# A minibinder against a prismane/CO dehydrogenase family protein

A lone tryptophan at the end of a strand marks this binding site on a prismane/CO dehydrogenase family protein from the Terrabacteria group. The binder has 66 residues and meets the site with three strands, a helix and several loops. All structures and binding outcomes here are computed, and none has been measured.

Target sequence: MSHTLHRRGTPDSLQNDYVIFAMSAKGINEAGSHAKLQRFLEIIRQFNPVNLGDMKTGNSFITSPETIIGNTKDTSIVHGVFDNREALIKALKAVKDADLGVSVIISGLLDDVHECCRQAGVDRHTCETSLGIWGKTERLPDEDILRFTTMCGHGMVAFSLVKKMIEDIKAGRRTVREAAEELAKPCQCGVFNPSRAAAMLEEILCLWGVRIA

Starting binder: MRRRPRGQYVQIYLFPRRRRRRLALLRAQPDPDGGYFRASLRLHDFDNFEEFEELVELFRRFLESL

A model of the two together, with the target as the first chain:
Amino acid sequence: MSHTLHRRGTPDSLQNDYVIFAMSAKGINEAGSHAKLQRFLEIIRQFNPVNLGDMKTGNSFITSPETIIGNTKDTSIVHGVFDNREALIKALKAVKDADLGVSVIISGLLDDVHECCRQAGVDRHTCETSLGIWGKTERLPDEDILRFTTMCGHGMVAFSLVKKMIEDIKAGRRTVREAAEELAKPCQCGVFNPSRAAAMLEEILCLWGVRIA
Amino acid sequence: MRRRPRGQYVQIYLFPRRRRRRLALLRAQPDPDGGYFRASLRLHDFDNFEEFEELVELFRRFLESL
Repeated sequence: MSHTLHRRGTPDSLQNDYVIFAMSAKGINEAGSHAKLQRFLEIIRQFNPVNLGDMKTGNSFITSPETIIGNTKDTSIVHGVFDNREALIKALKAVKDADLGVSVIISGLLDDVHECCRQAGVDRHTCETSLGIWGKTERLPDEDILRFTTMCGHGMVAFSLVKKMIEDIKAGRRTVREAAEELAKPCQCGVFNPSRAAAMLEEILCLWGVRIA
Repeated sequence: MRRRPRGQYVQIYLFPRRRRRRLALLRAQPDPDGGYFRASLRLHDFDNFEEFEELVELFRRFLESL
């Protein structure tokens, strides 16, 4: 699974962008695991994630957390997004203590997630990182757009939607927060970070709007 | 105080704890339009942050040579 892996941005932008997710191990514990995956979602929800989701159902910006939890399947991959280290540490401790027996993965900057594991008393065993995008990269949008769209590992956040949200804010049709939430909606599995998106929109509006005019 | 670099953005696997052989895997996934691919490096049973970053750079240089 690499769907949370290819996030682009500066360390400062990424430092408050955490994903925690759970899934069964096929051929080991998949049968009946939906109850444990539901319990995972119930636990992490207590710590106020900024997004929550399952590709099979949707995210907390397009349906209710209750629906997401209730629809969880043995084959689901279930996600929460946190915008601060303290909340992630608390969620990790609670998931560890619940001892659910499902696979649990976290995403973030390497030094930050190592410290989260240390404080939560959780050992890690495998690390994966992006080596980037290769080939005909001239087809990619600018980095200012990629920072948003790479928060969806399935490519569901369109370049044109990012641009439209910027235009809507400049025109007074949407607040920064409303725009960030609109960007989260198409990322079905719920790994998009709207808090990070809001911060990036504020930054880009200052710089990009001046250059456009 | 200046912040030090925080390393790369990663996925860290926690539970269940498994004993694994020390292994590095280079992975590549084509994008849907077929013009480019996303590459990643997965390191099992790692405990050395500097070694992980050295391997990342080694495989990045390999990709650059293609």

Each trial mutates the template, meaning the best binder so far, and is compared with it.

1. With glycine in place of Gln8, the binder is predicted to bind about as before. This loop position loses a hydrogen bond to target Thr129 but keeps its backbone bond to target Leu110, so the side chain seems dispensable. The template stays.

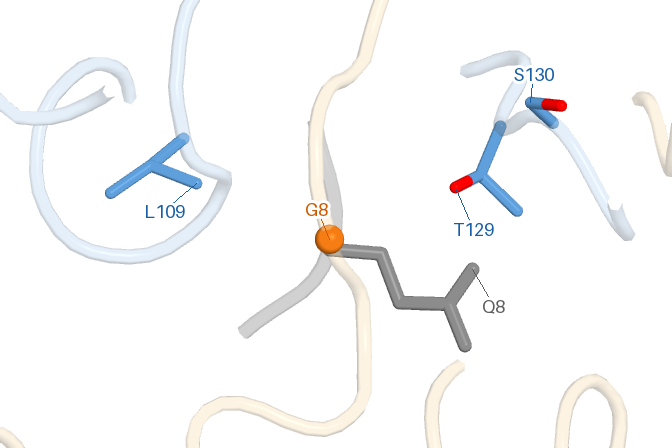
Glycine in place of Gln8 near target Leu109, Thr129 and Ser130, with the old residue gray, the new one orange and the target's residues blue. Here and below, any dashes link polar atoms that lie close in one sampled model; the description keeps to bonds found in a majority of the models.

2. With asparagine in place of Arg38 and tryptophan in place of Glu64, predicted affinity is lower. Position 38, on the third strand, still touches target His6, and position 64, on the helix, still touches target Trp134. Hydrogen bonds shift elsewhere, but nothing clearly explains the loss or singles out either mutation. Both are dropped.

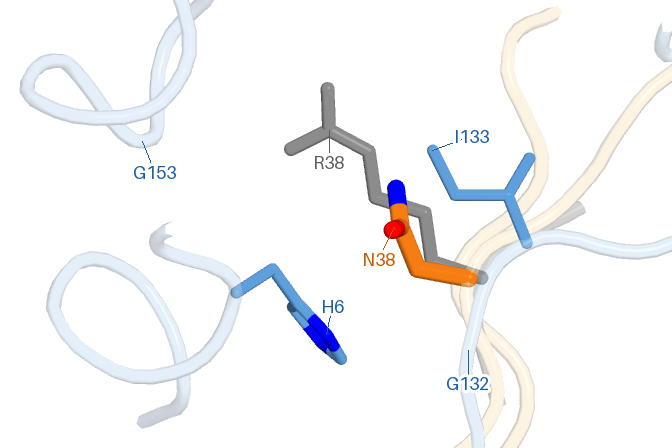
Asparagine in place of Arg38, with target His6, Gly132, Ile133 and Gly153.

3. Benchmarked against the template, methionine in place of Gln11 ranks about equally for predicted binding. On the first strand, glutamine hydrogen-bonds to target Met1, Thr4 and Leu5. Methionine gives up those bonds but still lies against target Leu5 and Ile105 and pairs with the backbone of target Glu128. Nonpolar packing may make up the difference. Gln11 stays.

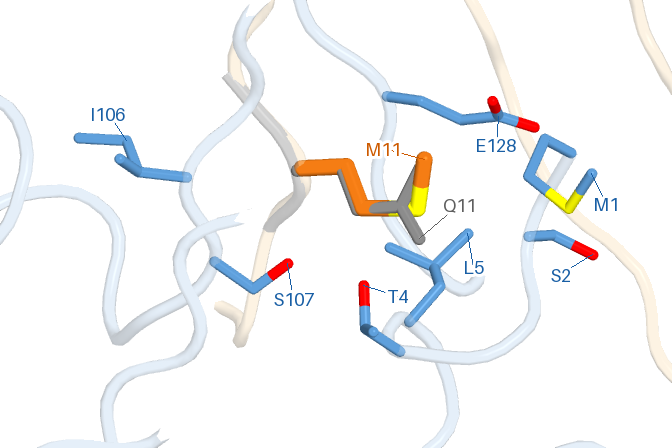
Methionine in place of Gln11, with target Met1, Ser2, Thr4, Leu5 and Glu128.

4. Arginine in place of Gly7 is expected to leave the binder sticking much as before. The loop glycine only grazes the target, whereas arginine rests on target Pro11 and Leu109. Binder Arg6 meanwhile loses its salt bridge to target Asp112. The added contact brings no net benefit and is not kept.

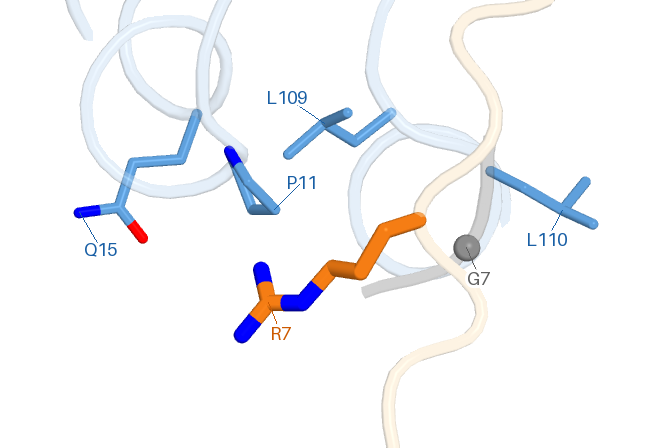
Arginine in place of Gly7, with target Pro11, Gln15, Leu109 and Leu110.

5. When lysine in place of Leu43 is modeled, the complex is essentially unaffected. Both residues meet target Cys127 through a backbone hydrogen bond from the third strand, which needs no particular side chain. The binder's N-terminus also picks up contacts around target Trp134, without a net gain. The template is unchanged.

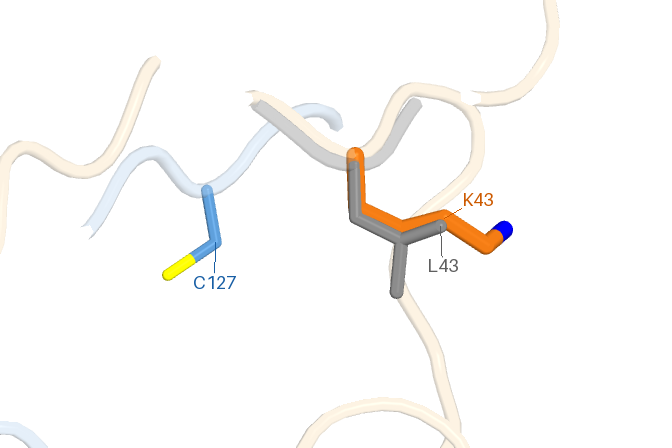
Lysine in place of Leu43, with target Cys127.

6. The computed binding call for glutamate in place of Leu63 is a loss. The helix leucine nestles against target Leu131 and Trp134, while glutamate hardly reaches the first and leaves the second. Trading a nonpolar side chain for a charged one probably uncovers this hydrophobic patch. Leu63 stays.

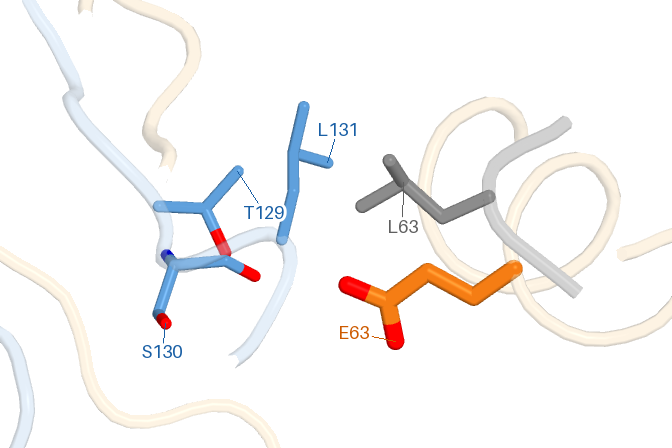
Glutamate in place of Leu63, with the old binder laid onto the new pose beside target Thr129, Ser130 and Leu131.

7. All told, the variant with isoleucine in place of Leu43 is predicted to bind much like the template. The backbone bond to target Cys127 persists, as it does with lysine, suggesting that this position contributes mainly through its main chain. The mutation is set aside.

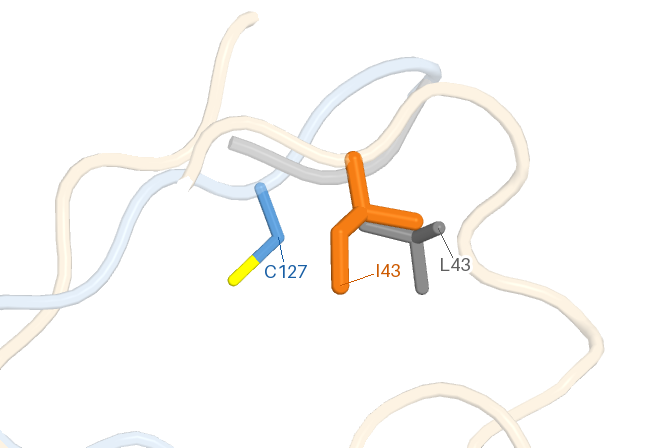
Isoleucine in place of Leu43, with target Cys127.

8. With lysine in place of Arg42, computed affinity is about the same. Lysine still leans on target Thr126 and Glu128 from the third strand, but lacks arginine's salt bridge to the latter. That bridge seems expendable, perhaps because binder Arg27 pairs with the same glutamate. Arg42 remains.

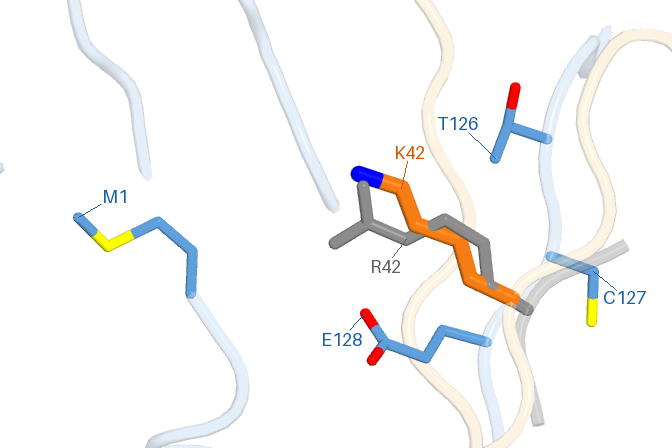
Lysine in place of Arg42, with target Met1, Thr126, Cys127 and Glu128.

9. Against the template, glutamine in place of Tyr36 ranks about level for predicted binding. The third-strand tyrosine covers target Ile133, Gly135 and Leu140. Glutamine instead touches target Gly135 and Lys136 and forms a backbone bond with target Trp134. New contacts here and nearby may offset the lost hydrophobic packing. The template stays.

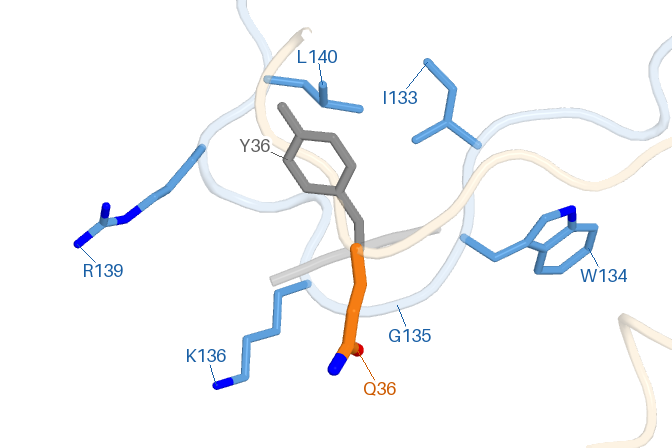
Glutamine in place of Tyr36, with target Ile133, Trp134, Gly135, Lys136 and Leu140.

10. Methionine in place of Gln29 and asparagine in place of Ala39 are together predicted to make the binder stick less tightly. On the second strand, position 29 loses its hydrogen bond to target Ser2. On the third, asparagine keeps the backbone pairing but brings a polar amide against target Leu131 and Trp134. That mismatch is a plausible cause, since the Ser2 bond also vanishes in trial 3 without penalty, but neither mutation is tested alone. Both are dropped.

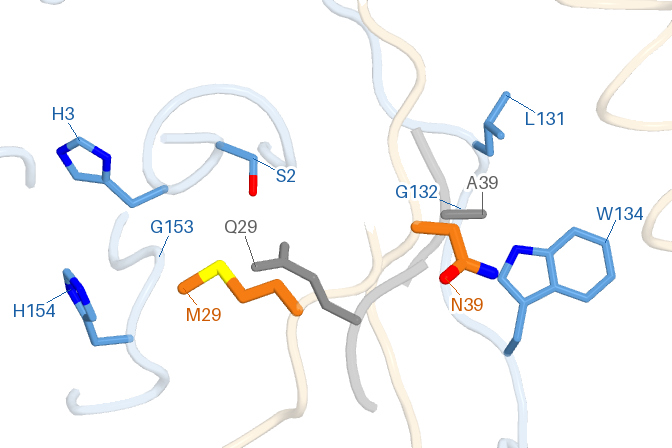
Asparagine in place of Ala39 and methionine in place of Gln29, with target Ser2, Leu131, Gly132, Trp134 and His154.

11. When phenylalanine in place of Tyr13 and alanine in place of Pro16 are modeled, the complex is about as stable as before. Without its hydroxyl, the first-strand ring loses a hydrogen bond to target Met1 but still contacts target Ile105 and Thr126. In the following loop, alanine touches target Val102 and adds a backbone bond to target Ser103. The retained ring and strand pairing seem sufficient. Neither mutation is kept.

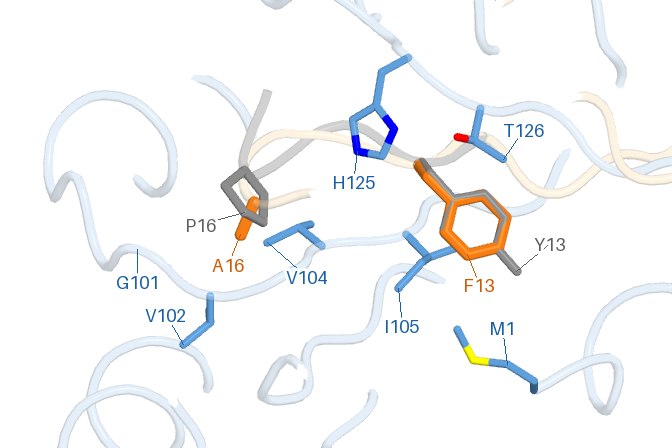
Phenylalanine in place of Tyr13 and alanine in place of Pro16, with target Met1, Val102, Ile105, His125 and Thr126.

12. The predicted binding call for tyrosine in place of Arg60 is a gain. This helix position gives up a hydrogen bond to the backbone of target Leu131 and stays against target Trp134. An aromatic ring may suit that nonpolar surface better than a charged group does. The binder's N-terminus also gains contacts with target Arg8, Trp134 and Gly135, which may contribute. This variant becomes the template.

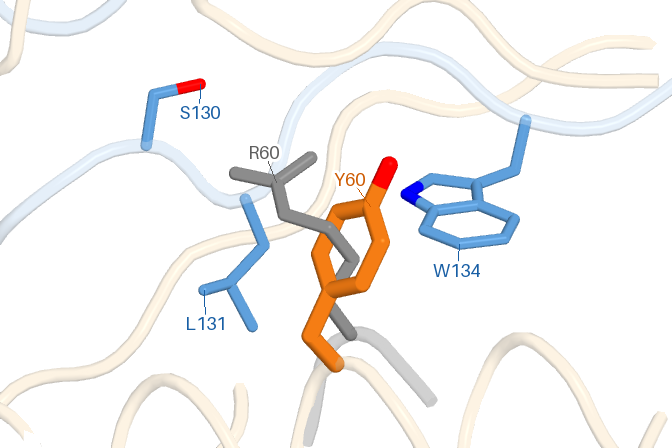
Tyrosine in place of Arg60, with target Ser130, Leu131 and Trp134.

13. The variant with serine in place of Ile12 is predicted to bind more weakly. From the first strand, isoleucine fits among target Val113, Arg124 and Cys127. Serine keeps the backbone pairing and hydrogen-bonds to that arginine, but loses the other two contacts, probably leaving a largely nonpolar pocket underfilled. Ile12 stays.

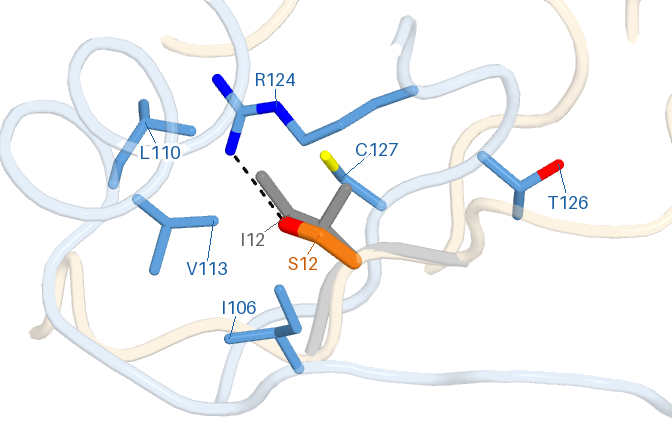
Serine in place of Ile12, with target Ile106, Val113, Arg124 and Cys127.

14. With histidine in place of Phe49, predicted affinity is higher. The helix phenylalanine touches target Leu110, His114 and Arg124. Histidine keeps the leucine contact and adds a hydrogen bond to target Asp111. A polar ring likely suits this boundary between nonpolar and charged surface. His49 joins Tyr60 in the template.

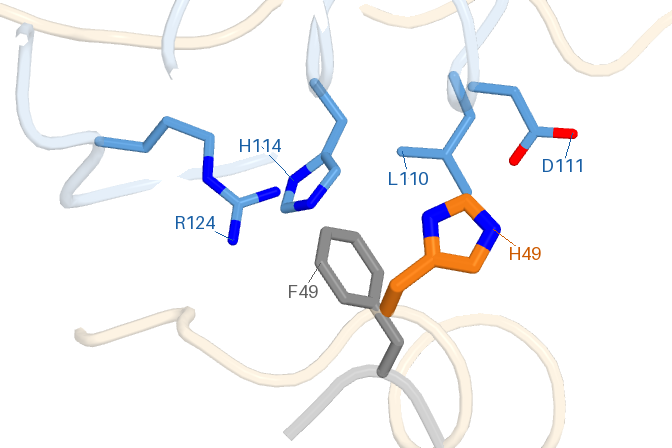
Histidine in place of Phe49, with target Leu110, Asp111, His114 and Arg124.

15. Benchmarked against the template, alanine in place of Val10 ranks about equally for computed binding. The smaller first-strand residue loses touch with target Cys127, but still meets target Leu110 and Thr129 and pairs with the backbone of target Gly108. A methyl group appears to be enough here. The template is unchanged.

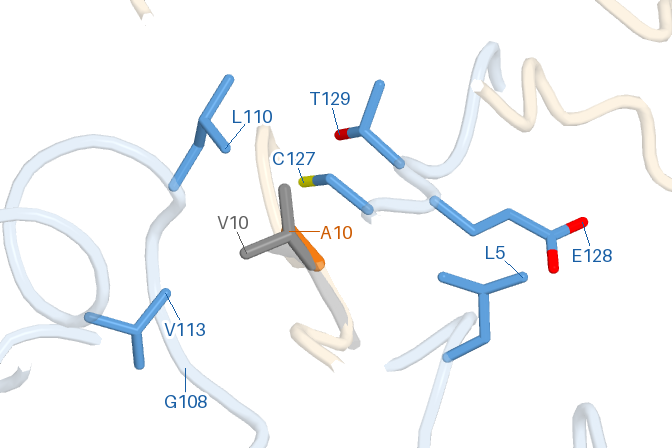
Alanine in place of Val10, with target Gly108, Leu110, Cys127 and Thr129.

16. Lysine in place of Arg2, together with alanine in place of Val10, is predicted to make the binder stick more tightly. In the N-terminal loop, arginine rests on target Trp134, whereas lysine forms a backbone bond with target Gly135 and a salt bridge with target Glu138. Binder Met1 and Arg3 now flank the tryptophan, and binder Arg4 pairs with target Ile133. Ala10 makes the same contacts as in trial 15, where it is neutral, which points to lysine acting alone or with it. Yet Arg2 forms the same two bonds in that trial, so they do not fully explain the gain. Both mutations are kept.

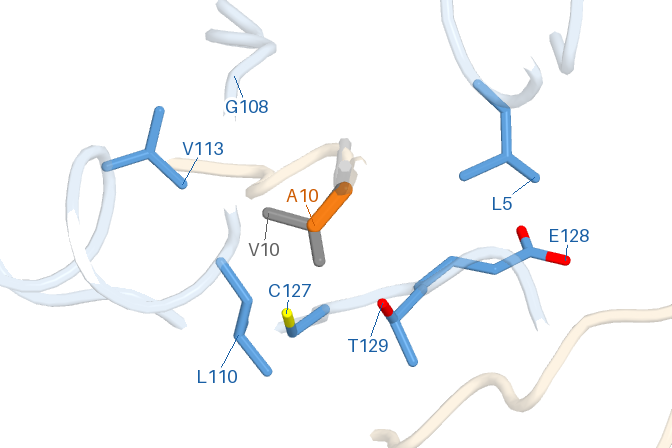
Alanine in place of Val10, with target Leu5, Gly108, Leu110, Val113, Cys127 and Thr129.

The best design comes from trial 16 and carries Lys2, Ala10, His49 and Tyr60. It is predicted to bind far better than the starting binder, and its interface is modeled with confidence.

Final binder: MKRRPRGQYAQIYLFPRRRRRRLALLRAQPDPDGGYFRASLRLHDFDNHEEFEELVELFYRFLESL

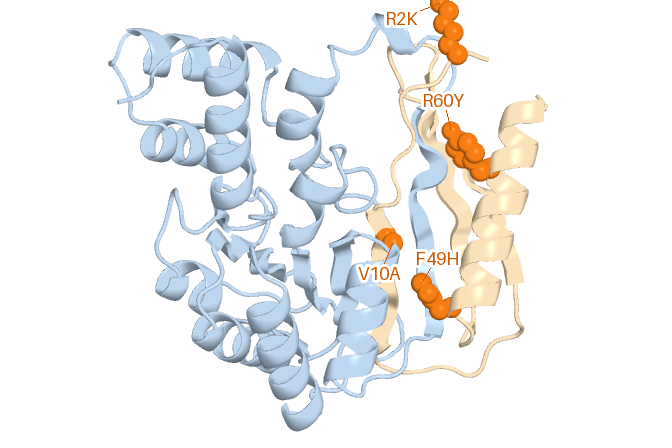
The whole final complex, with the target pale blue, the binder pale orange and the side chains that differ from the start as orange spheres.

The predictions favor a binder whose first and third strands pair with the target's backbone, with nonpolar side chains filling in alongside. Binder position 12 calls for a hydrophobic residue such as isoleucine. Over target Leu131 and Trp134, the models prefer an aromatic ring at binder position 60 and leucine at 63. At binder position 49 they favor a ring able to hydrogen-bond to target Asp111. Lysine at position 2, near target Glu138, is favored at least when position 10 is alanine.

Binder positions 7, 8, 11, 13, 16, 36, 42 and 43 tolerate the mutations tried, with their own backbone pairing preserved where present. The predictions argue against a small polar residue at 12 and an acidic one at 63. They also disfavor two binder combinations: Asn38 with Trp64, and Met29 with Asn39.